User: How does a binder grip a surface that mixes greasy side chains, small alanines, a few polar groups and exposed backbone? That is the problem at this site on a bacterial antibiotic biosynthesis monooxygenase.

The target sequence is: MEKFALLARVEAKAGKEKEVLEFLKSALPLAEAEPDTVRWYALQLGPSTFGIFDTFETEAGRAAHLNGKIAEALMANAAELLATAPVIEQVELLAIK

The starting 90-residue minibinder is: EEEEEERRRERRRRRRESAREGGLRISDFILERQKDREDIEEALRRGESFEEFIEEYFEDYRNEDDPEFERRAEIARKVLRMQWDEVARR

Folding the sequences together gives this model.
Amino acid sequence: MEKFALLARVEAKAGKEKEVLEFLKSALPLAEAEPDTVRWYALQLGPSTFGIFDTFETEAGRAAHLNGKIAEALMANAAELLATAPVIEQVELLAIK
Amino acid sequence: EEEEEERRRERRRRRRESAREGGLRISDFILERQKDREDIEEALRRGESFEEFIEEYFEDYRNEDDPEFERRAEIARKVLRMQWDEVARR
Repeated sequence: MEKFALLARVEAKAGKEKEVLEFLKSALPLAEAEPDTVRWYALQLGPSTFGIFDTFETEAGRAAHLNGKIAEALMANAAELLATAPVIEQVELLAIK
Repeated sequence: EEEEEERRRERRRRRRESAREGGLRISDFILERQKDREDIEEALRRGESFEEFIEEYFEDYRNEDDPEFERRAEIARKVLRMQWDEVARR
């Protein structure tokens, strides 16, 4: 049963919206390779606003994701693609279905 | 002023402790953003350059047994530069 999540929000630079979209979509195989990441969602919240929401059964699994390939790649590309530094929040899931 | 310095010393102490346990991790500069923002604001008020700020940051995290330090430091520099520029604009 998932109990923990991460919520990331990113704002693409003007003119970089498609690149951010493609980056997030391209990360799916990396998420599938993470044994402790239960659900992983790449999100679009507006024309230049994107996000990632993912869920975990344990805090250790969440930590592994934060220190994994997706997080590293996002941070390594942030200055080129994003208007502001990514905002990432730790979430405790209060209810799930 | 003294409370500000006390909080800064505590943040630096925690960084050093974290570095001894596991070196510089991606999660360190992702999750400590509010504290890093406060350090940036203080550094700007003191008239420090980004290079002075980031060198102190890396000093706190440097661990000779961390084989990933240089790679992760390069990433951290980019992200913290973004935060620095945001604060400096304000």

Reply: All structures and binding effects here are inferred by computation, not observed. The binder uses its second and fourth helices to meet target helix residues between L66 and A79, the loop from L82 to P86, and the strand that follows. Each mutant is compared with the running best, initially the starting design.

User: Binder M82, in helix 4, rests against target A78, A79, L82, T84 and A85. Is the effect of M82Q on affinity positive, negative, or null?

Reply: Strongly negative, by prediction. Glutamine hydrogen-bonds to the backbone of target L82 and A85 but keeps only the packing against T84. The new bonds probably cannot repay the loss of nonpolar contact and the cost of stripping water from an amide.

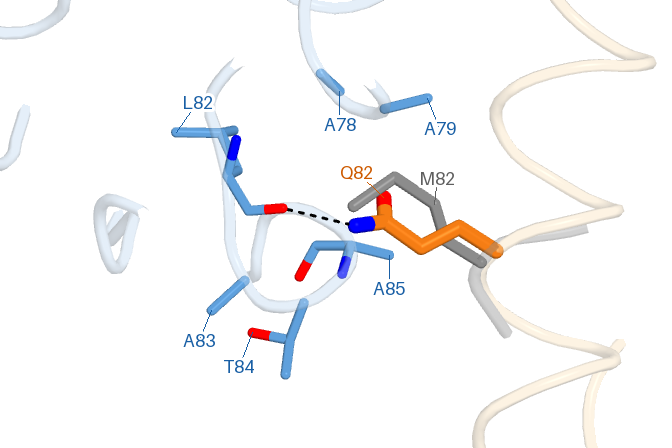
M82Q beside target A78, A79 and L82 to A85, with the old side chain gray, the new one orange and target residues blue. Each close-up shows one of several predicted models, with close polar atoms joined by dashes; the text follows the consensus of the predictions, so the two can differ.

User: Binder E86, in helix 4, touches target T84 and hydrogen-bonds to the A85 backbone. Is binding diminished in the E86F mutant?

Reply: Yes, predicted binding is greatly diminished. The mutant cannot be placed reliably, so its contacts are unknown. Phenylalanine has no side-chain group to replace that hydrogen bond, which may contribute.

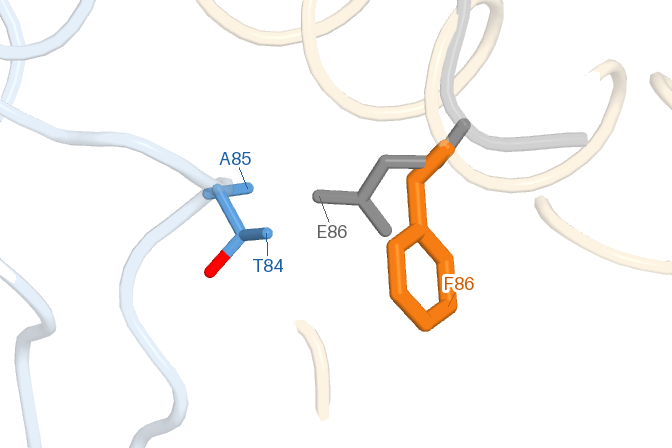
E86F with target T84 and A85.

User: Back at binder M82, which lies against the target's helix and loop, is M82N harmful or helpful?

Reply: Very harmful, the prediction suggests. No trustworthy bound arrangement emerges, but a short, polar amide plausibly suits this largely nonpolar patch no better than glutamine does.

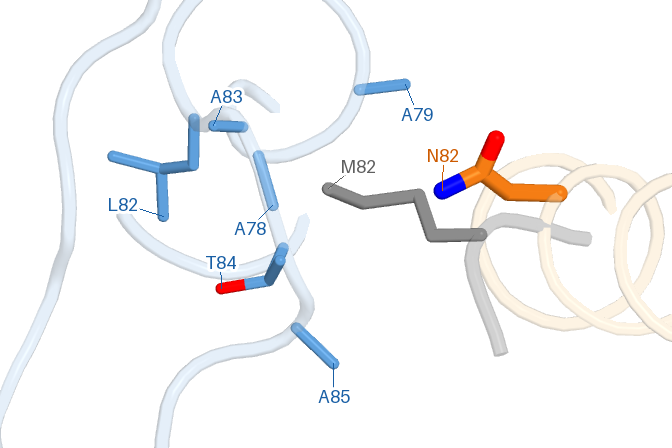
M82N with target A78, A79 and L82 to A85.

User: Binder R71, in helix 4, forms a salt bridge with target E72. Does R71L gain or lose affinity compared with the running best?

Reply: Neither; predicted affinity is about the same, and the change is not kept. Leucine only grazes target E72. The bridge may be worth little, as is common when water competes for both charges.

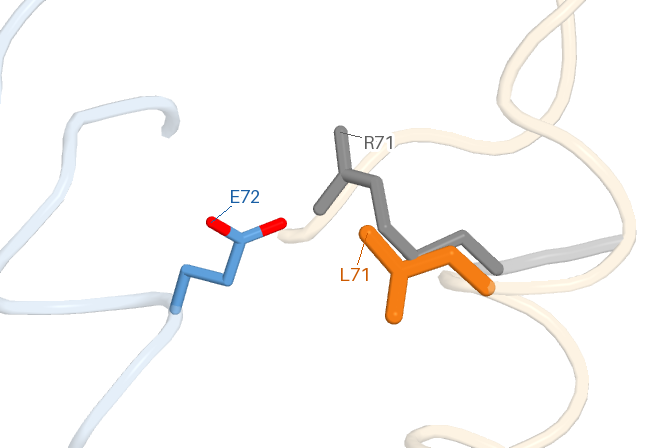
R71L with target E72.

User: Binder I30, in helix 2, nestles against target L66, M75 and I88. Would swapping the running best for I30P improve our hit?

Reply: No, it is a predicted setback. Proline makes no lasting target contact, and binder L31 loses its contact with target Q90. Proline lacks the backbone NH that a helix needs, so it probably distorts helix 2 while also giving up hydrophobic packing.

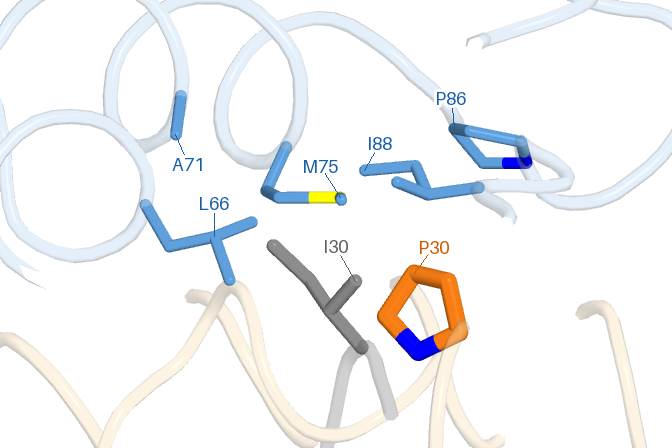
I30P with target L66, A71, M75, P86 and I88.

User: M82F puts a ring where the binder's methionine meets target A78, A79 and the loop. Is its effect on affinity positive, negative, or null?

Reply: Negative, and the predicted loss is large. Phenylalanine keeps methionine's partners and adds target A83, so the contacts alone do not explain it. Perhaps a rigid ring fits the surface less comfortably than a flexible chain.

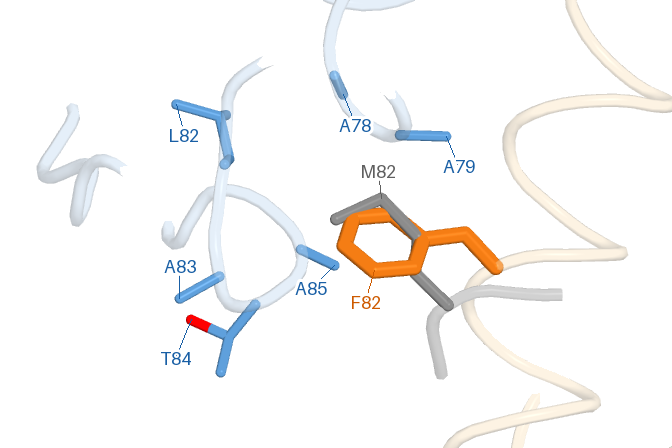
M82F with target A78, A79 and L82 to A85.

User: M82W replaces that same binder methionine with a larger ring system. Is binding diminished?

Reply: Yes, diminished in the prediction, though less severely than with phenylalanine. Tryptophan keeps methionine's partners, binder I26 gains packing against target N67, and binder R72 forms a salt bridge with target E72. However, binder E86 loses its hold on target T84 and A85, suggesting that the ring fits at a neighbor's expense.

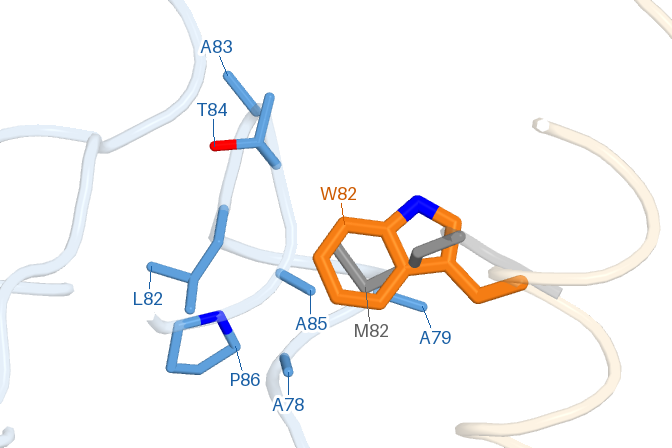
M82W with target A78, A79 and L82 to P86.

User: Binder F29, in helix 2, leans on target M75. Is F29L harmful or helpful?

Reply: Helpful, according to the prediction, and this mutant becomes the running best. Leucine hardly reaches target M75, but binder I26 now packs against that methionine while losing its backbone hydrogen bond to target N67. Removing the ring may let I26 settle onto the hydrophobic surface.

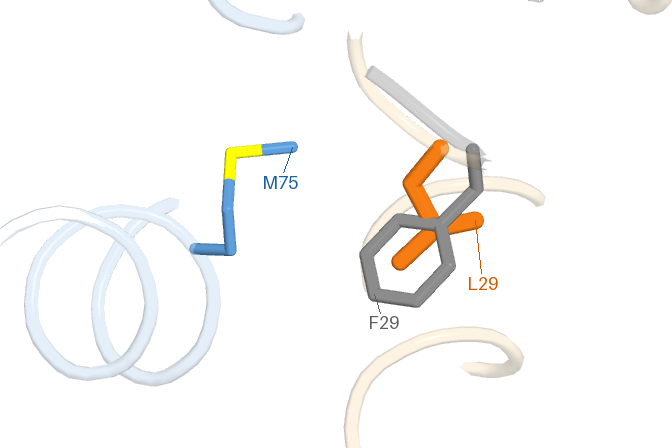
F29L with target M75.

User: Binder S49 sits in a loop with no stable target contact. With F29L carried forward, does S49T gain or lose affinity?

Reply: Neither; modelled affinity is essentially conserved, and serine stays. Threonine also makes no lasting contact. Binder S27 loses its backbone hydrogen bond to target N67, apparently at little cost.

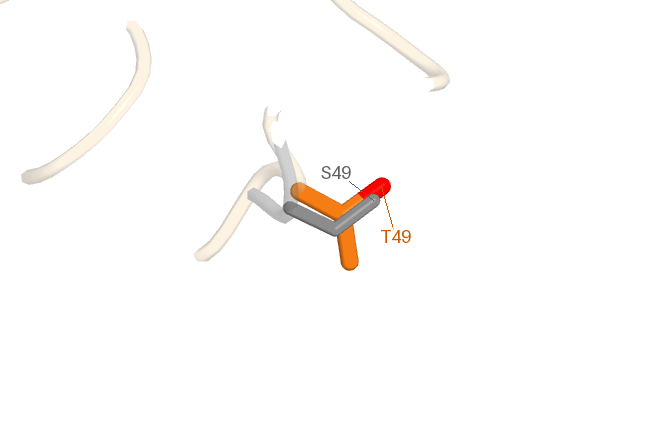
S49T, with no target residue close enough to be drawn.

User: Binder I26, in helix 2, now touches target A71, E72 and M75. Would adopting I26L improve our hit?

Reply: No, the prediction is a setback. Leucine retains only target E72. Binder S27 also loses its backbone hydrogen bond to target N67, and binder R33 its bond to the target P86 backbone. Since leucine and isoleucine are isomers, shape is the likely cause: branching close to the backbone seems to fit better here.

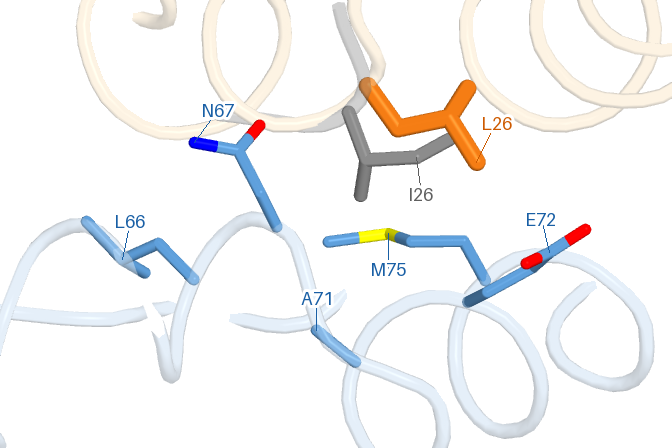
I26L with target L66, N67, A71, E72 and M75.

User: Binder M82 still spans target A78, A79, L82, T84 and A85. Is the effect of M82L on affinity positive, negative, or null?

Reply: Negative, as modelled. Leucine keeps target A78, T84 and A85 but misses A79 and L82. The hydrogen bonds from binder E86 to target A85 and from the binder S27 backbone to target N67 also disappear. Taken with the amides and rings, this suggests that the patch favors methionine's combination of reach, flexibility and nonpolar character.

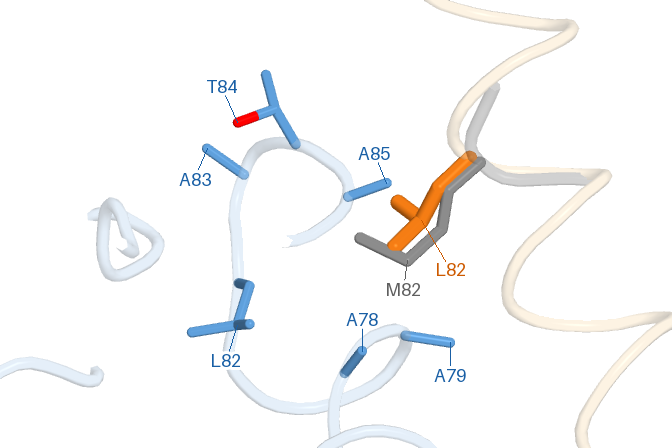
M82L with target A78, A79 and L82 to A85.

User: Binder R72, in helix 4, has no persistent target contact in the running best. Is binding diminished in R72H?

Reply: No; predicted binding is enhanced, and R72H joins F29L in the running best. Histidine only brushes target E72, which is too little to explain the gain. An effect on the binder's own helix is possible but speculative.

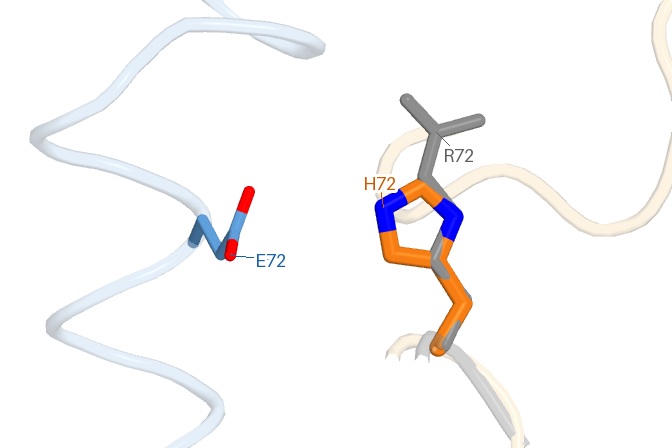
R72H with target E72.

User: Returning to binder I26 and its contacts with target A71, E72 and M75, is I26F harmful or helpful?

Reply: Harmful, the prediction indicates. F26 makes a backbone hydrogen bond to target N67 and still touches E72, but loses A71 and M75. Leucine loses the same partners, strengthening the inference that isoleucine's shape is what reaches them.

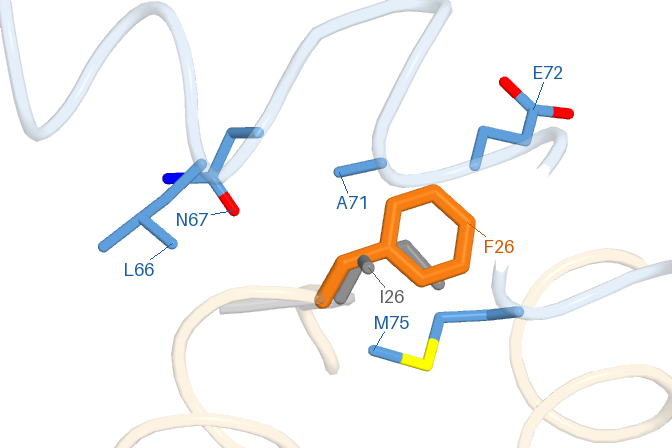
I26F with target L66, N67, A71, E72 and M75.

User: Binder E1, in the loop at the start of the chain, has no regular target partner. Does E1R gain or lose affinity?

Reply: Neither; computed affinity stays about level, so the change is left out. Arginine finds no partner either, and the charge reversal is probably too remote to matter.

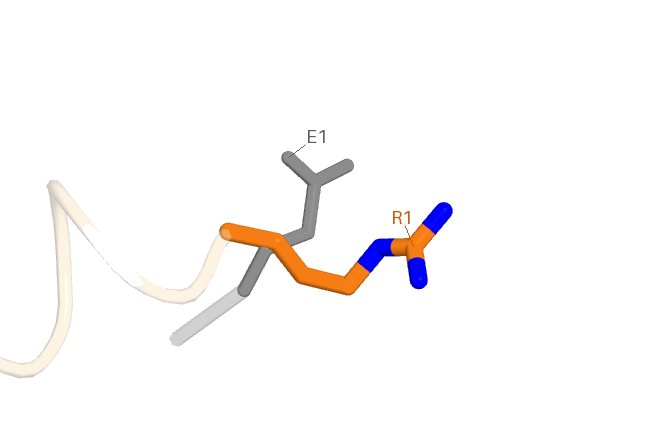
E1R, with no target residue near enough to show.

User: Binder K78, in helix 4, just skims target A79. Would switching to K78F improve our hit?

Reply: No, it is expected to be a setback. Phenylalanine touches target A79 just as lightly, so the contacts offer no explanation. It may leave a greasy ring exposed where lysine is comfortable in water.

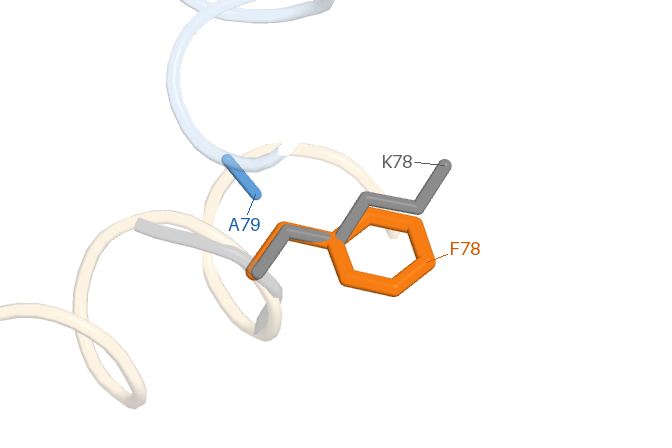
K78F with target A79.

User: Binder I75, in helix 4, sits against target E72, M75 and A76. Is the effect of I75F on affinity positive, negative, or null?

Reply: Sharply negative in the prediction. The ring keeps target E72 and A76, but both it and binder I26 lose contact with target M75. Its bulk probably disrupts the close packing around that methionine.

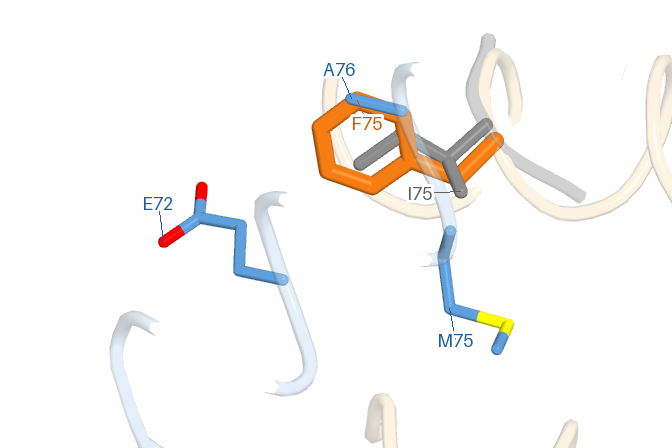
I75F with target E72, M75 and A76.

User: Binder V79, a turn further along helix 4, also presses on target M75. Is binding diminished in V79S?

Reply: Yes, predicted binding falls steeply. Serine scarcely reaches target M75. A small hydroxyl-bearing side chain likely leaves a gap and a polar group where valine supplies hydrophobic cover.

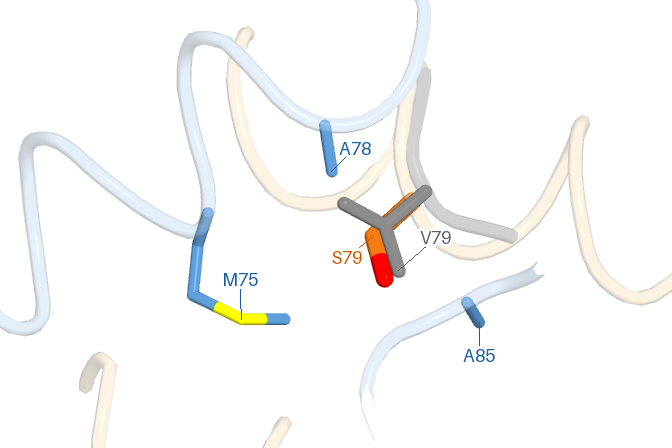
V79S with target M75, A78 and A85.

User: Which design comes out best overall, and what does this target want from a binder?

Reply: The best is F29L/R72H, which is predicted to bind far better than the start and has a confidently modelled interface.

Its sequence is: EEEEEERRRERRRRRRESAREGGLRISDLILERQKDREDIEEALRRGESFEEFIEEYFEDYRNEDDPEFERHAEIARKVLRMQWDEVARR

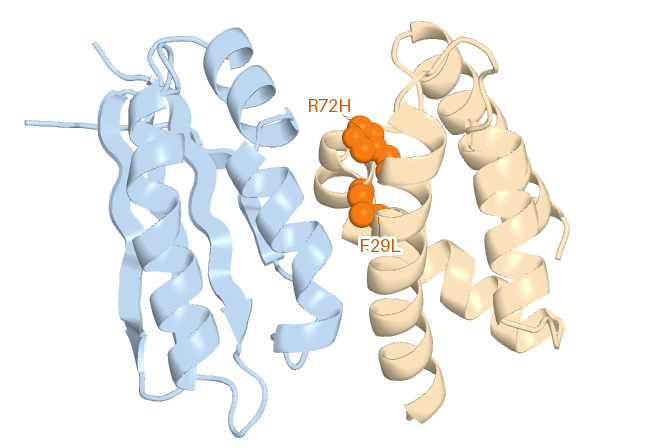
The whole final complex, with the target pale blue, the binder pale orange and the F29L/R72H side chains as orange spheres.

The predictions favor closely fitting aliphatic side chains around target M75, supplied by binder I26, I30, I75 and V79. Against the target's helix and adjoining loop, they favor a slender, flexible methionine at binder position 82, with E86 nearby to hydrogen-bond to the target A85 backbone. Binder S27, L31 and R33 complete the modelled interface along target L66, N67, P86, V87 and Q90, though no mutant tests them directly.

The predicted gains come from the margins, with leucine at binder position 29 and histidine at 72, neither of which makes much direct contact. The salt bridge from binder R71 appears dispensable.

On the binder, the predictions argue against polar replacements at 79 or 82, proline at 30, leucine at 26 or 82, and aromatic rings at 26, 75, 78, 82 or 86. At the core of this interface, they favor nonpolar side chains of matching shape over added bulk.